Side-chain swaps in a minibinder against an Ancylostoma ceylanicum protein

Our target was the cystatin domain-containing protein from Ancylostoma ceylanicum.

Target sequence: MKTLVVILALCGLAYATNCPNLSEITKEDIDNVNTVALVTVSHAKGNVYKLNYAKYFDVTKTPPPTEYEHSRTLTIECGNKLEDFDYILGCKTETIDCKFARRYDKLTPEEKKLLKIEQ

Starting binder sequence: LIEQIRRLTRDYRRLMAIFREQKRRLRALGAGDPEIREGIEAIEEVERENEREYRRRLRALLAAA

A model of the two together, with the target as the first chain:
């Protein structure tokens, strides 16, 4: 019984899935996602952010989606906070399972190389 | 034309399903919390924007036929 409770608690922590990492993007980060996009973030309320998609980067194994050009929302399910800036957003399942959110203005030359951004 | 309409509608329906899931997760965090309710309202505003854009694109495709 007590061992099962500990296991369920650990499974509960893994169940909180939409917590993008805000740190420097690595090759592994890109390999773990299906979409990578440039988005403009505005804070809506609490843990909900409005996203305006500007473009997709063709840097994953999955071709960029045919986009419906609309505003979307991002709900961050951990304590991470986004600012009202442009971000590089990487998602396994767009907006509900995102793995990284990196401020565009903080990209290093190596990150720009990974994203195929002309310098 | 018919394939363009099918893709447009499929993409719209997928996006609406994503908004529905986001709202479900927010309610699970605290359905009675006023900040959670305001977050749901923010999602619903973006849903309405997407519905208007879907209708606009559909009308444009039909008019081109």
């Amino acid at each position: 019984m007590k061992t099962l409770v500990v296991i369920l608690a650990l499974c509960g922590l893994a169940y909180a899935t939409n917590c993008p990492n805000l740190s420097e993007i690595t090759k592994e980060d890109i390999d773990n996602v299906n979409t990578v996009a440039l988005v403009t973030v505005s804070h809506a309320k609490g843990n909900v952010y409005k996203l305006n998609y500007a473009k997709y980067f063709d840097v994953t194994k999955t071709p960029p989606p045919t986009e419906y050009e609309h505003s979307r929302t991002l709900t961050i399910e951990c304590g991470n906070k986004l600012e009202d800036f442009d971000y590089i957003l990487g998602c396994k399942t767009e907006t509900i399972d995102c793995k990284f959110a990196r401020r565009y203005d903080k990209l290093t030359p190596e990150e720009k190389k990974l994203l195929k951004i002309e310098q | 034309l018919i394939e363009q309409i099918r893709r447009l509608t499929r993409d719209y329906r997928r996006l609406m399903a994503i908004f529905r899931e986001q709202k479900r997760r927010l309610r699970a965090l605290g359905a009675g919390d006023p900040e959670i309710r305001e977050g749901i309202e923010a999602i619903e505003e973006v849903e309405r924007e997407n519905e208007r854009e879907y209708r606009r694109r559909l009308r444009a495709l039909l008019a081109a036929a």

The structures were computed rather than measured, so take every effect on binding as a prediction too.

1. We began with I43T+Y54W on the binder's second helix, where Ile43 rested against target Thr73 and Tyr54 grazed target Tyr68. Predicted affinity fell sharply, and the model could not place the binder reliably. Polar threonine may have weakened a hydrophobic contact, though bulky tryptophan could also have been responsible.

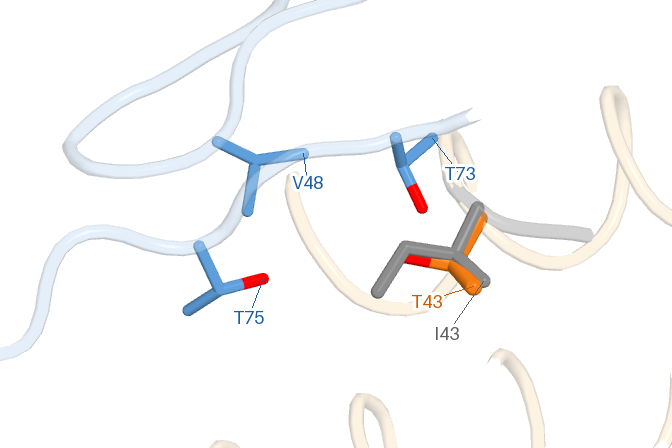
I43T overlaid on the earlier pose, with the old side chain gray, the new one orange, and target Val48, Thr73 and Thr75 blue. Dashes in these pictures mark polar contacts in a single prediction; some don't hold up in repeat predictions, and the text doesn't count them.

2. Next came E21M, on the first helix, replacing a glutamate that lay against target Ile96. The predicted effect was negative, with no dependable binding arrangement. Methionine ordinarily suits an isoleucine neighbour, so that contact did not explain the result.

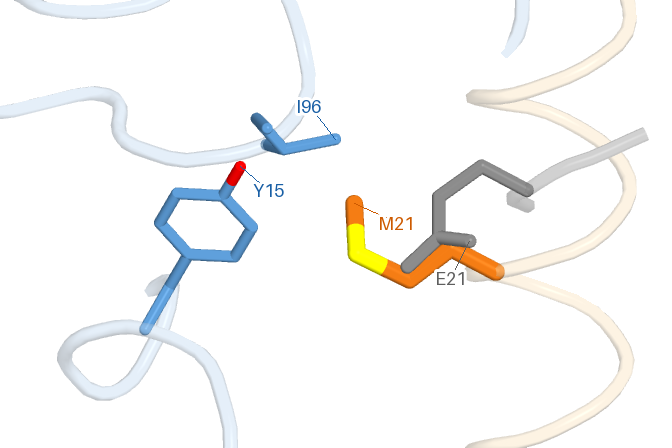
E21M beside target Tyr15 and Ile96.

3. A28R put a long, charged side chain at a first-helix position that had no lasting contact with the target. By the model, this variant was far less likely to bind. Its placement was uncertain, and the contacts offered no reason.

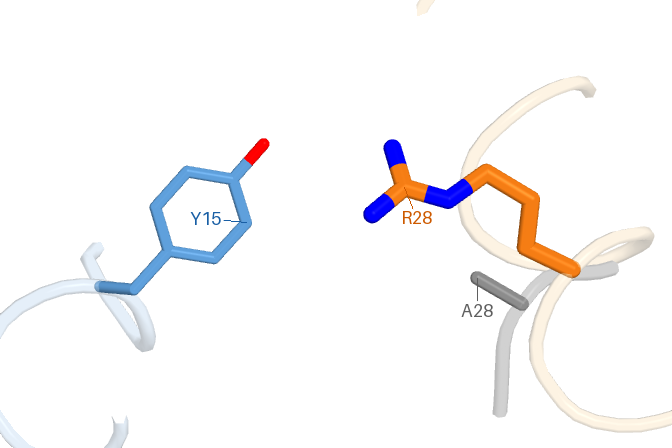
A28R overlaid on the earlier pose, near target Tyr15.

4. A42V enlarged a second-helix alanine that only brushed target Ala44 and Val48. Predicted affinity rose, making this the running best. Val42 nestled among target Ala44, Lys45, Val48 and Lys50, probably filling spare room with its extra methyl groups. Meanwhile, the salt bridge to target Lys50 passed from binder Glu49 to Glu45.

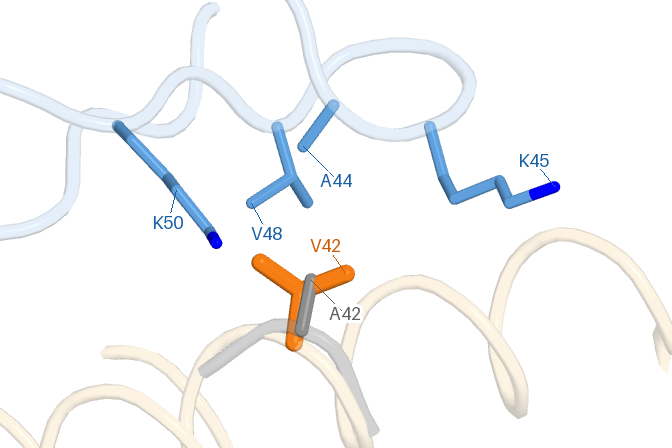
A42V among target Ala44, Lys45, Val48 and Lys50.

5. R25S+E35K changed two residues that hydrogen-bonded to the target's backbone: Arg25 to Ile96, which it also leaned on, and Glu35 to Gly46. The pair was expected to reduce affinity greatly, and no trustworthy pose emerged. Serine was probably too short for one bond, and lysine could not accept the other.

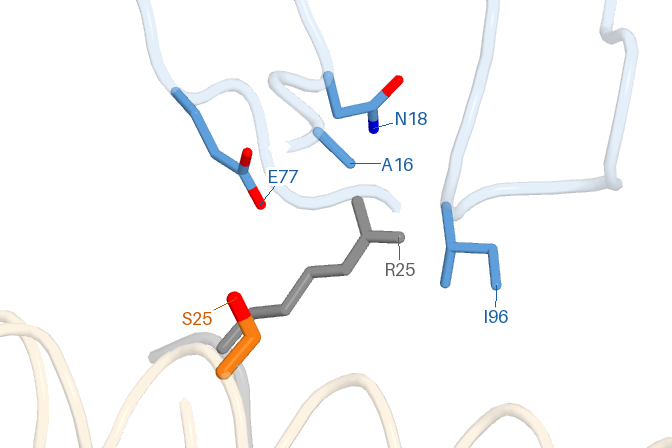
R25S overlaid on the earlier pose, near target Ala16, Asn18, Glu77 and Ile96.

6. We then saw L26Y+R57D. Binder Leu26 sat against target Val48 and Thr75, while binder Arg57 touched target Tyr68 and hydrogen-bonded to His70. The predicted effect was strongly negative, leaving the arrangement unresolved. Crowding by tyrosine or the shorter reach and reversed charge of aspartate could have been the cause.

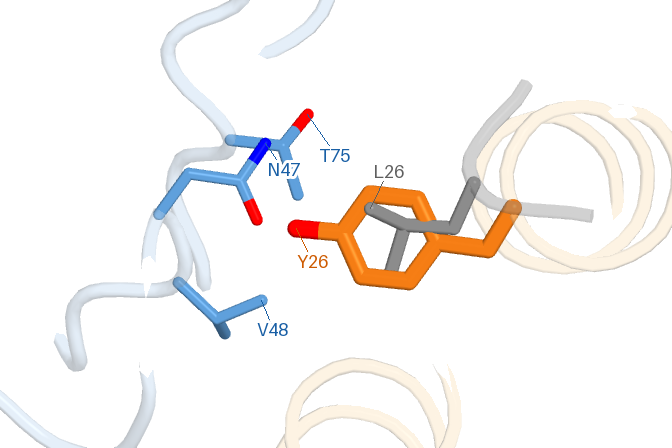
L26Y overlaid on the earlier pose, near target Asn47, Val48 and Thr75.

7. D11H replaced a first-helix aspartate that just reached target Glu67. Predicted affinity fell. His11 settled against that glutamate, but binder Gln22 lost its packing against target Thr73. Perhaps that loss outweighed any relief from removing one of two neighbouring negative charges.

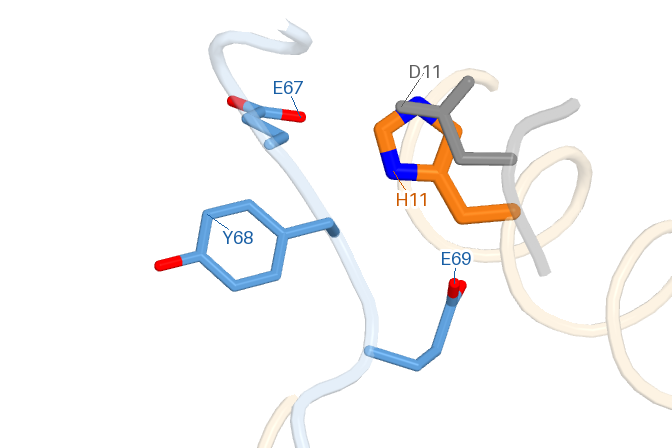
D11H beside target Glu67, Tyr68 and Glu69.

8. A28R came up again, now alongside Val42, with binder Ala28 still lacking a steady partner. The swap was expected to reduce affinity. This time Arg28 lay against target Tyr15, so an added contact did not guarantee a gain, and the penalty remained unexplained.

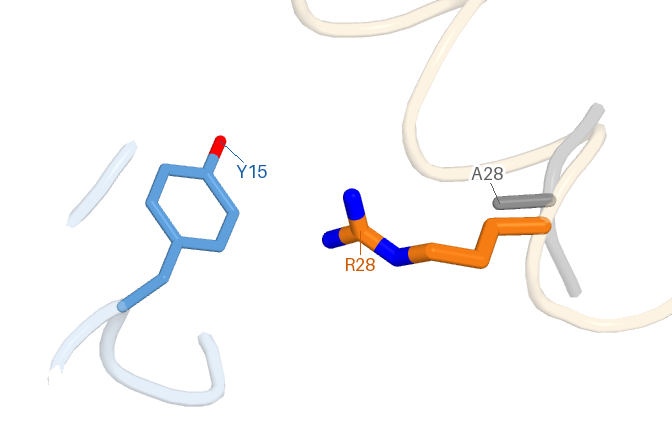
A28R beside target Tyr15.

9. G39S+E45L altered the second helix, where Gly39 skimmed target Lys45 and Val48, and Glu45 formed a salt bridge with target Lys50. Binding became much less likely, by the model, which found no convincing placement. Leucine could not keep the bridge, and serine may have intruded where glycine allowed a close approach.

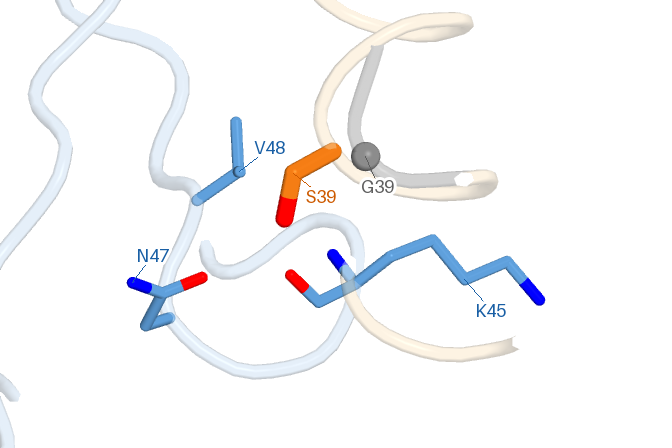
G39S overlaid on the earlier pose, near target Lys45, Asn47 and Val48.

10. V42I added one carbon to the valine seated among target Ala44, Lys45, Val48 and Lys50. Predicted affinity dropped steeply, with no reliable pose. Since valine had also beaten alanine, the likely lesson was a narrow tolerance for size and shape here.

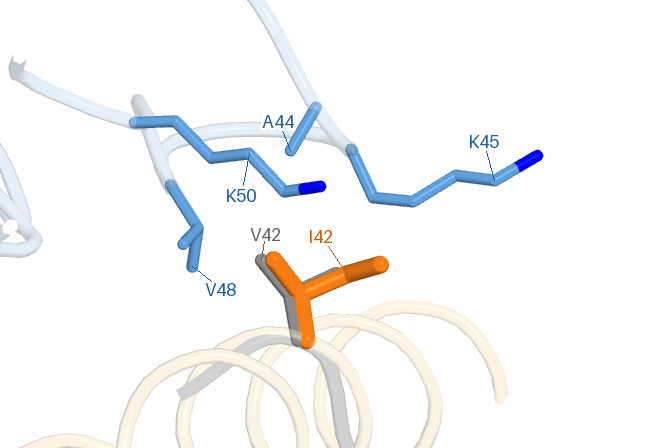
V42I among target Ala44, Lys45, Val48 and Lys50.

11. N50D replaced a second-helix asparagine that hydrogen-bonded to the backbone of target Ser71. Predicted affinity rose sharply, and Asp50 joined Val42 in the running best. It formed a salt bridge with target Arg72, suggesting that a matching charge was worth more than the old bond. Packing shifted too: binder Leu15 and Ile18 met target Ser71, and binder Arg14 met target Tyr68. Binder Leu15, Ile43 and Val46 let go of target Arg72, Thr73 and Ser71, respectively.

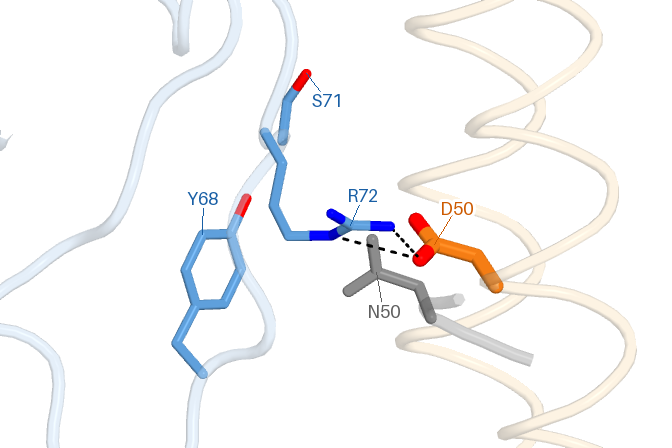
N50D near target Tyr68, Ser71 and Arg72.

12. D11H+F19H put two histidines on the first helix. Asp11 had lightly touched target Glu67, Tyr68 and Glu69, and Phe19 had rested on target Thr73. The predicted effect was positive, and both swaps were carried forward. Binder His11 and Leu8 packed against target Tyr68, while His19 only grazed target Ser71 and Thr73. Binder Arg14 moved from target Tyr68 to Glu94, binder Ile18 reached target Ile96, and binder Arg57 lost a salt bridge to target Glu69. Given the setback with D11H alone, the gain may have depended on His19, the newly present Asp50, or both.

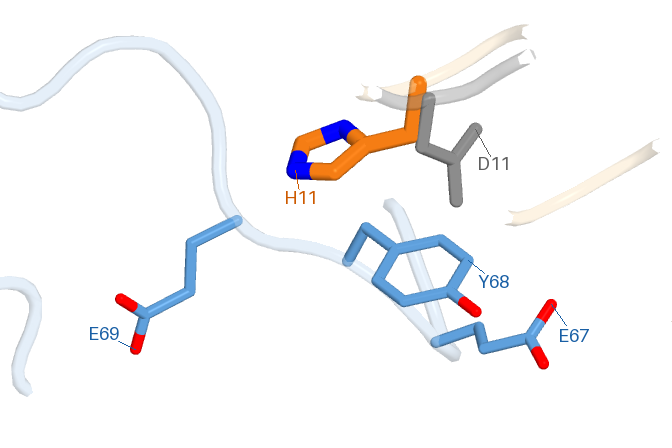
D11H near target Glu67, Tyr68 and Glu69.

13. I43F introduced an aromatic ring where the binder's isoleucine now leaned on target Val48. The model made binding far less likely and could not settle on an arrangement. Phenylalanine was probably too bulky for the space beside the target's strands.

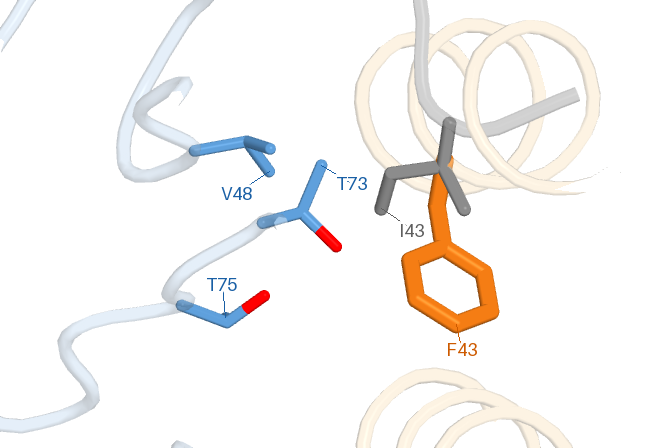
I43F near target Val48, Thr73 and Thr75.

14. L15I moved the branch point of a first-helix side chain touching target Ser71. The predicted effect was large and negative. Ile15 contacted target Glu69, His70 and Ser71, and binder Ile43 regained target Thr73, but binder Leu8 and His11 both lost their packing on target Tyr68. Branching nearer the backbone may have nudged the helix away from that ring.

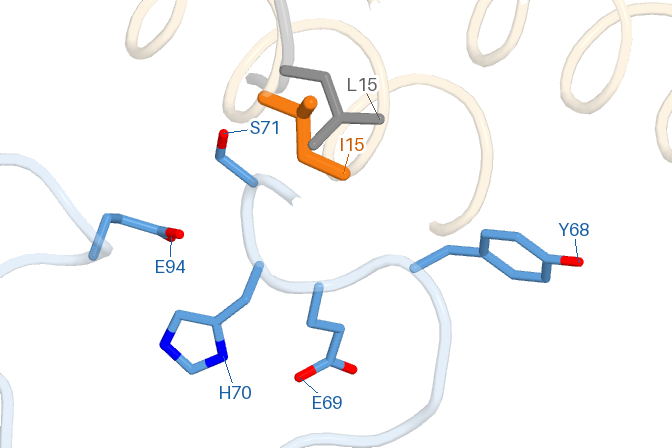
L15I among target Tyr68, Glu69, His70, Ser71 and Glu94.

15. This round brought Q4F+R25T. Binder Gln4 scarcely reached target Tyr68, whereas binder Arg25 made a salt bridge with target Glu77 and a hydrogen bond to the backbone of target Ile96. Predicted affinity fell a long way. Phe4 remained marginal, and Thr25 touched Glu77 but made neither bond. Binder Gln22 and Ile43 also lost packing. Losing arginine seemed the likelier cause, though this pair could not establish it.

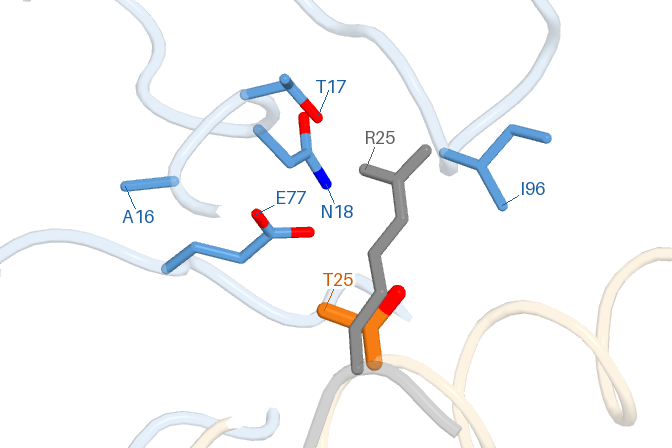
R25T near target Thr17, Glu77 and Ile96.

16. R25I changed only that arginine, with its links to target Glu77 and Ile96. It was expected to reduce affinity severely. Ile25 still touched Glu77, but both polar bonds vanished, as did the packing of binder Gln22 on target Ile96 and binder Leu29 on target Glu77. Hydrophobic bulk apparently could not replace arginine's reach and charge.

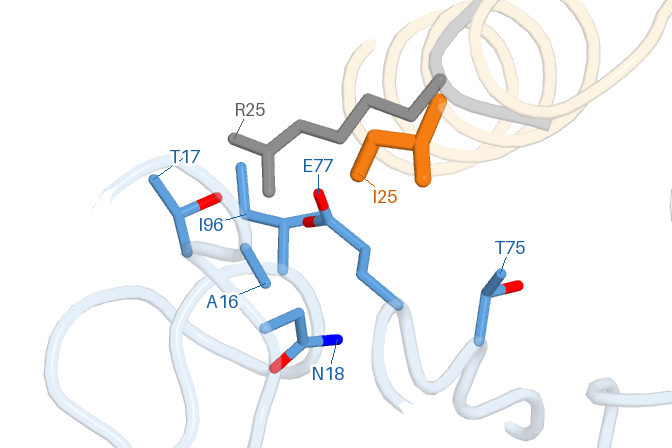
R25I near target Thr75, Glu77 and Ile96.

17. In R7H+Q22Y, the outgoing Arg7 had a salt bridge with target Glu67. The outgoing Gln22 hydrogen-bonded to target Thr73, including its backbone, and Thr95, and lay against target Thr73, Thr75 and Ile96. Predicted affinity fell heavily, and the pose was uncertain. Tyrosine probably could not reproduce glutamine's network, while mostly neutral histidine would have weakened the bridge.

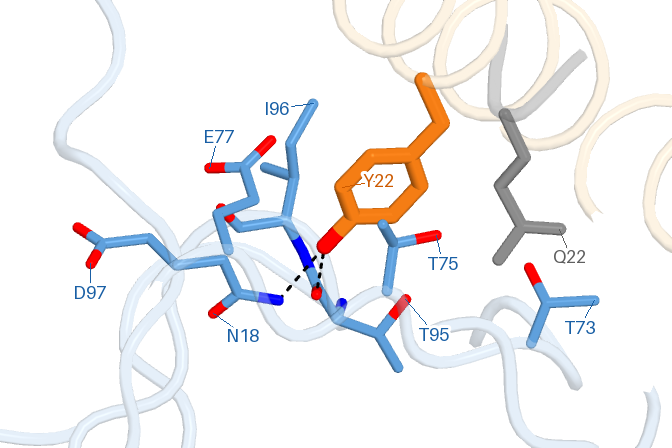
Q22Y among target Thr73, Thr75, Thr95 and Ile96.

18. E35L+G39Y changed two second-helix residues with only glancing contacts, Glu35 with target Gly46, and Gly39 with target Lys45 and Val48. The variant was much less likely to bind, by the model, and had no credible placement. Both pairs replacing Gly39 fared badly, suggesting little room there, although neither isolated it.

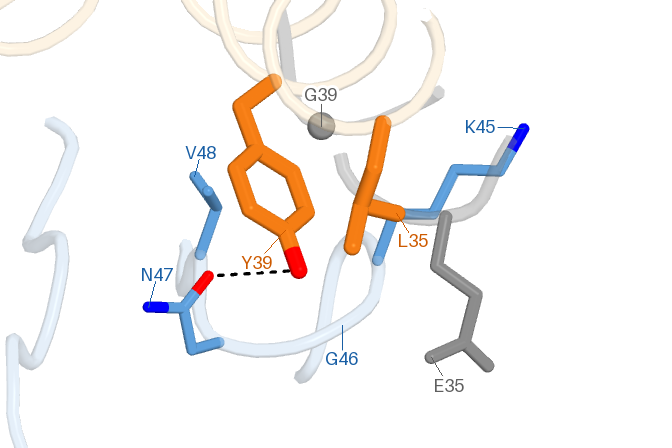
E35L+G39Y near target Lys45, Gly46, Asn47 and Val48.

The best design overall came from round 12 and carried D11H+F19H+A42V+N50D. Its predicted affinity was far above that of the start, and its interface was modelled with confidence.

Final binder sequence: LIEQIRRLTRHYRRLMAIHREQKRRLRALGAGDPEIREGIEVIEEVEREDEREYRRRLRALLAAA

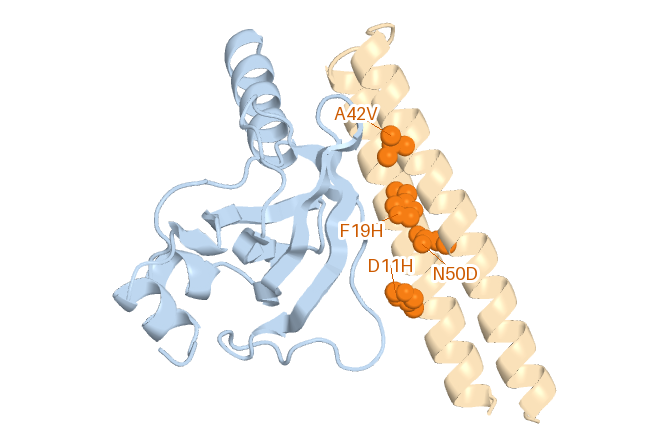
The whole final complex, with the target pale blue, the binder pale orange, and side chains differing from the start as orange spheres.

So what did this target want? On the binder's second helix, the predictions favored a compact hydrophobic valine at 42, against target Ala44, Lys45 and Val48, and an aliphatic isoleucine at 43. They also favored negative charge at 50, which joined binder Glu49 in pairing with target Arg72.

On the first helix, they favored a long, positive arginine at 25 for target Glu77 and the Ile96 backbone, and leucine at 15 against target Ser71. The best model also kept binder Gln22 bonded to target Thr73 and Thr95, binder Leu8 and His11 against target Tyr68, and binder Arg7 and Arg14 paired with target Glu67 and Glu94, though the separate benefit of each was not established.

The predictions argued against extra bulk at binder positions 42 and 43, isoleucine at 15, methionine at 21, arginine at 28, and shorter, uncharged residues at 25. More tentatively, since the evidence came from paired swaps, they argued against replacing Gly39 or putting tyrosine at 22 or 26.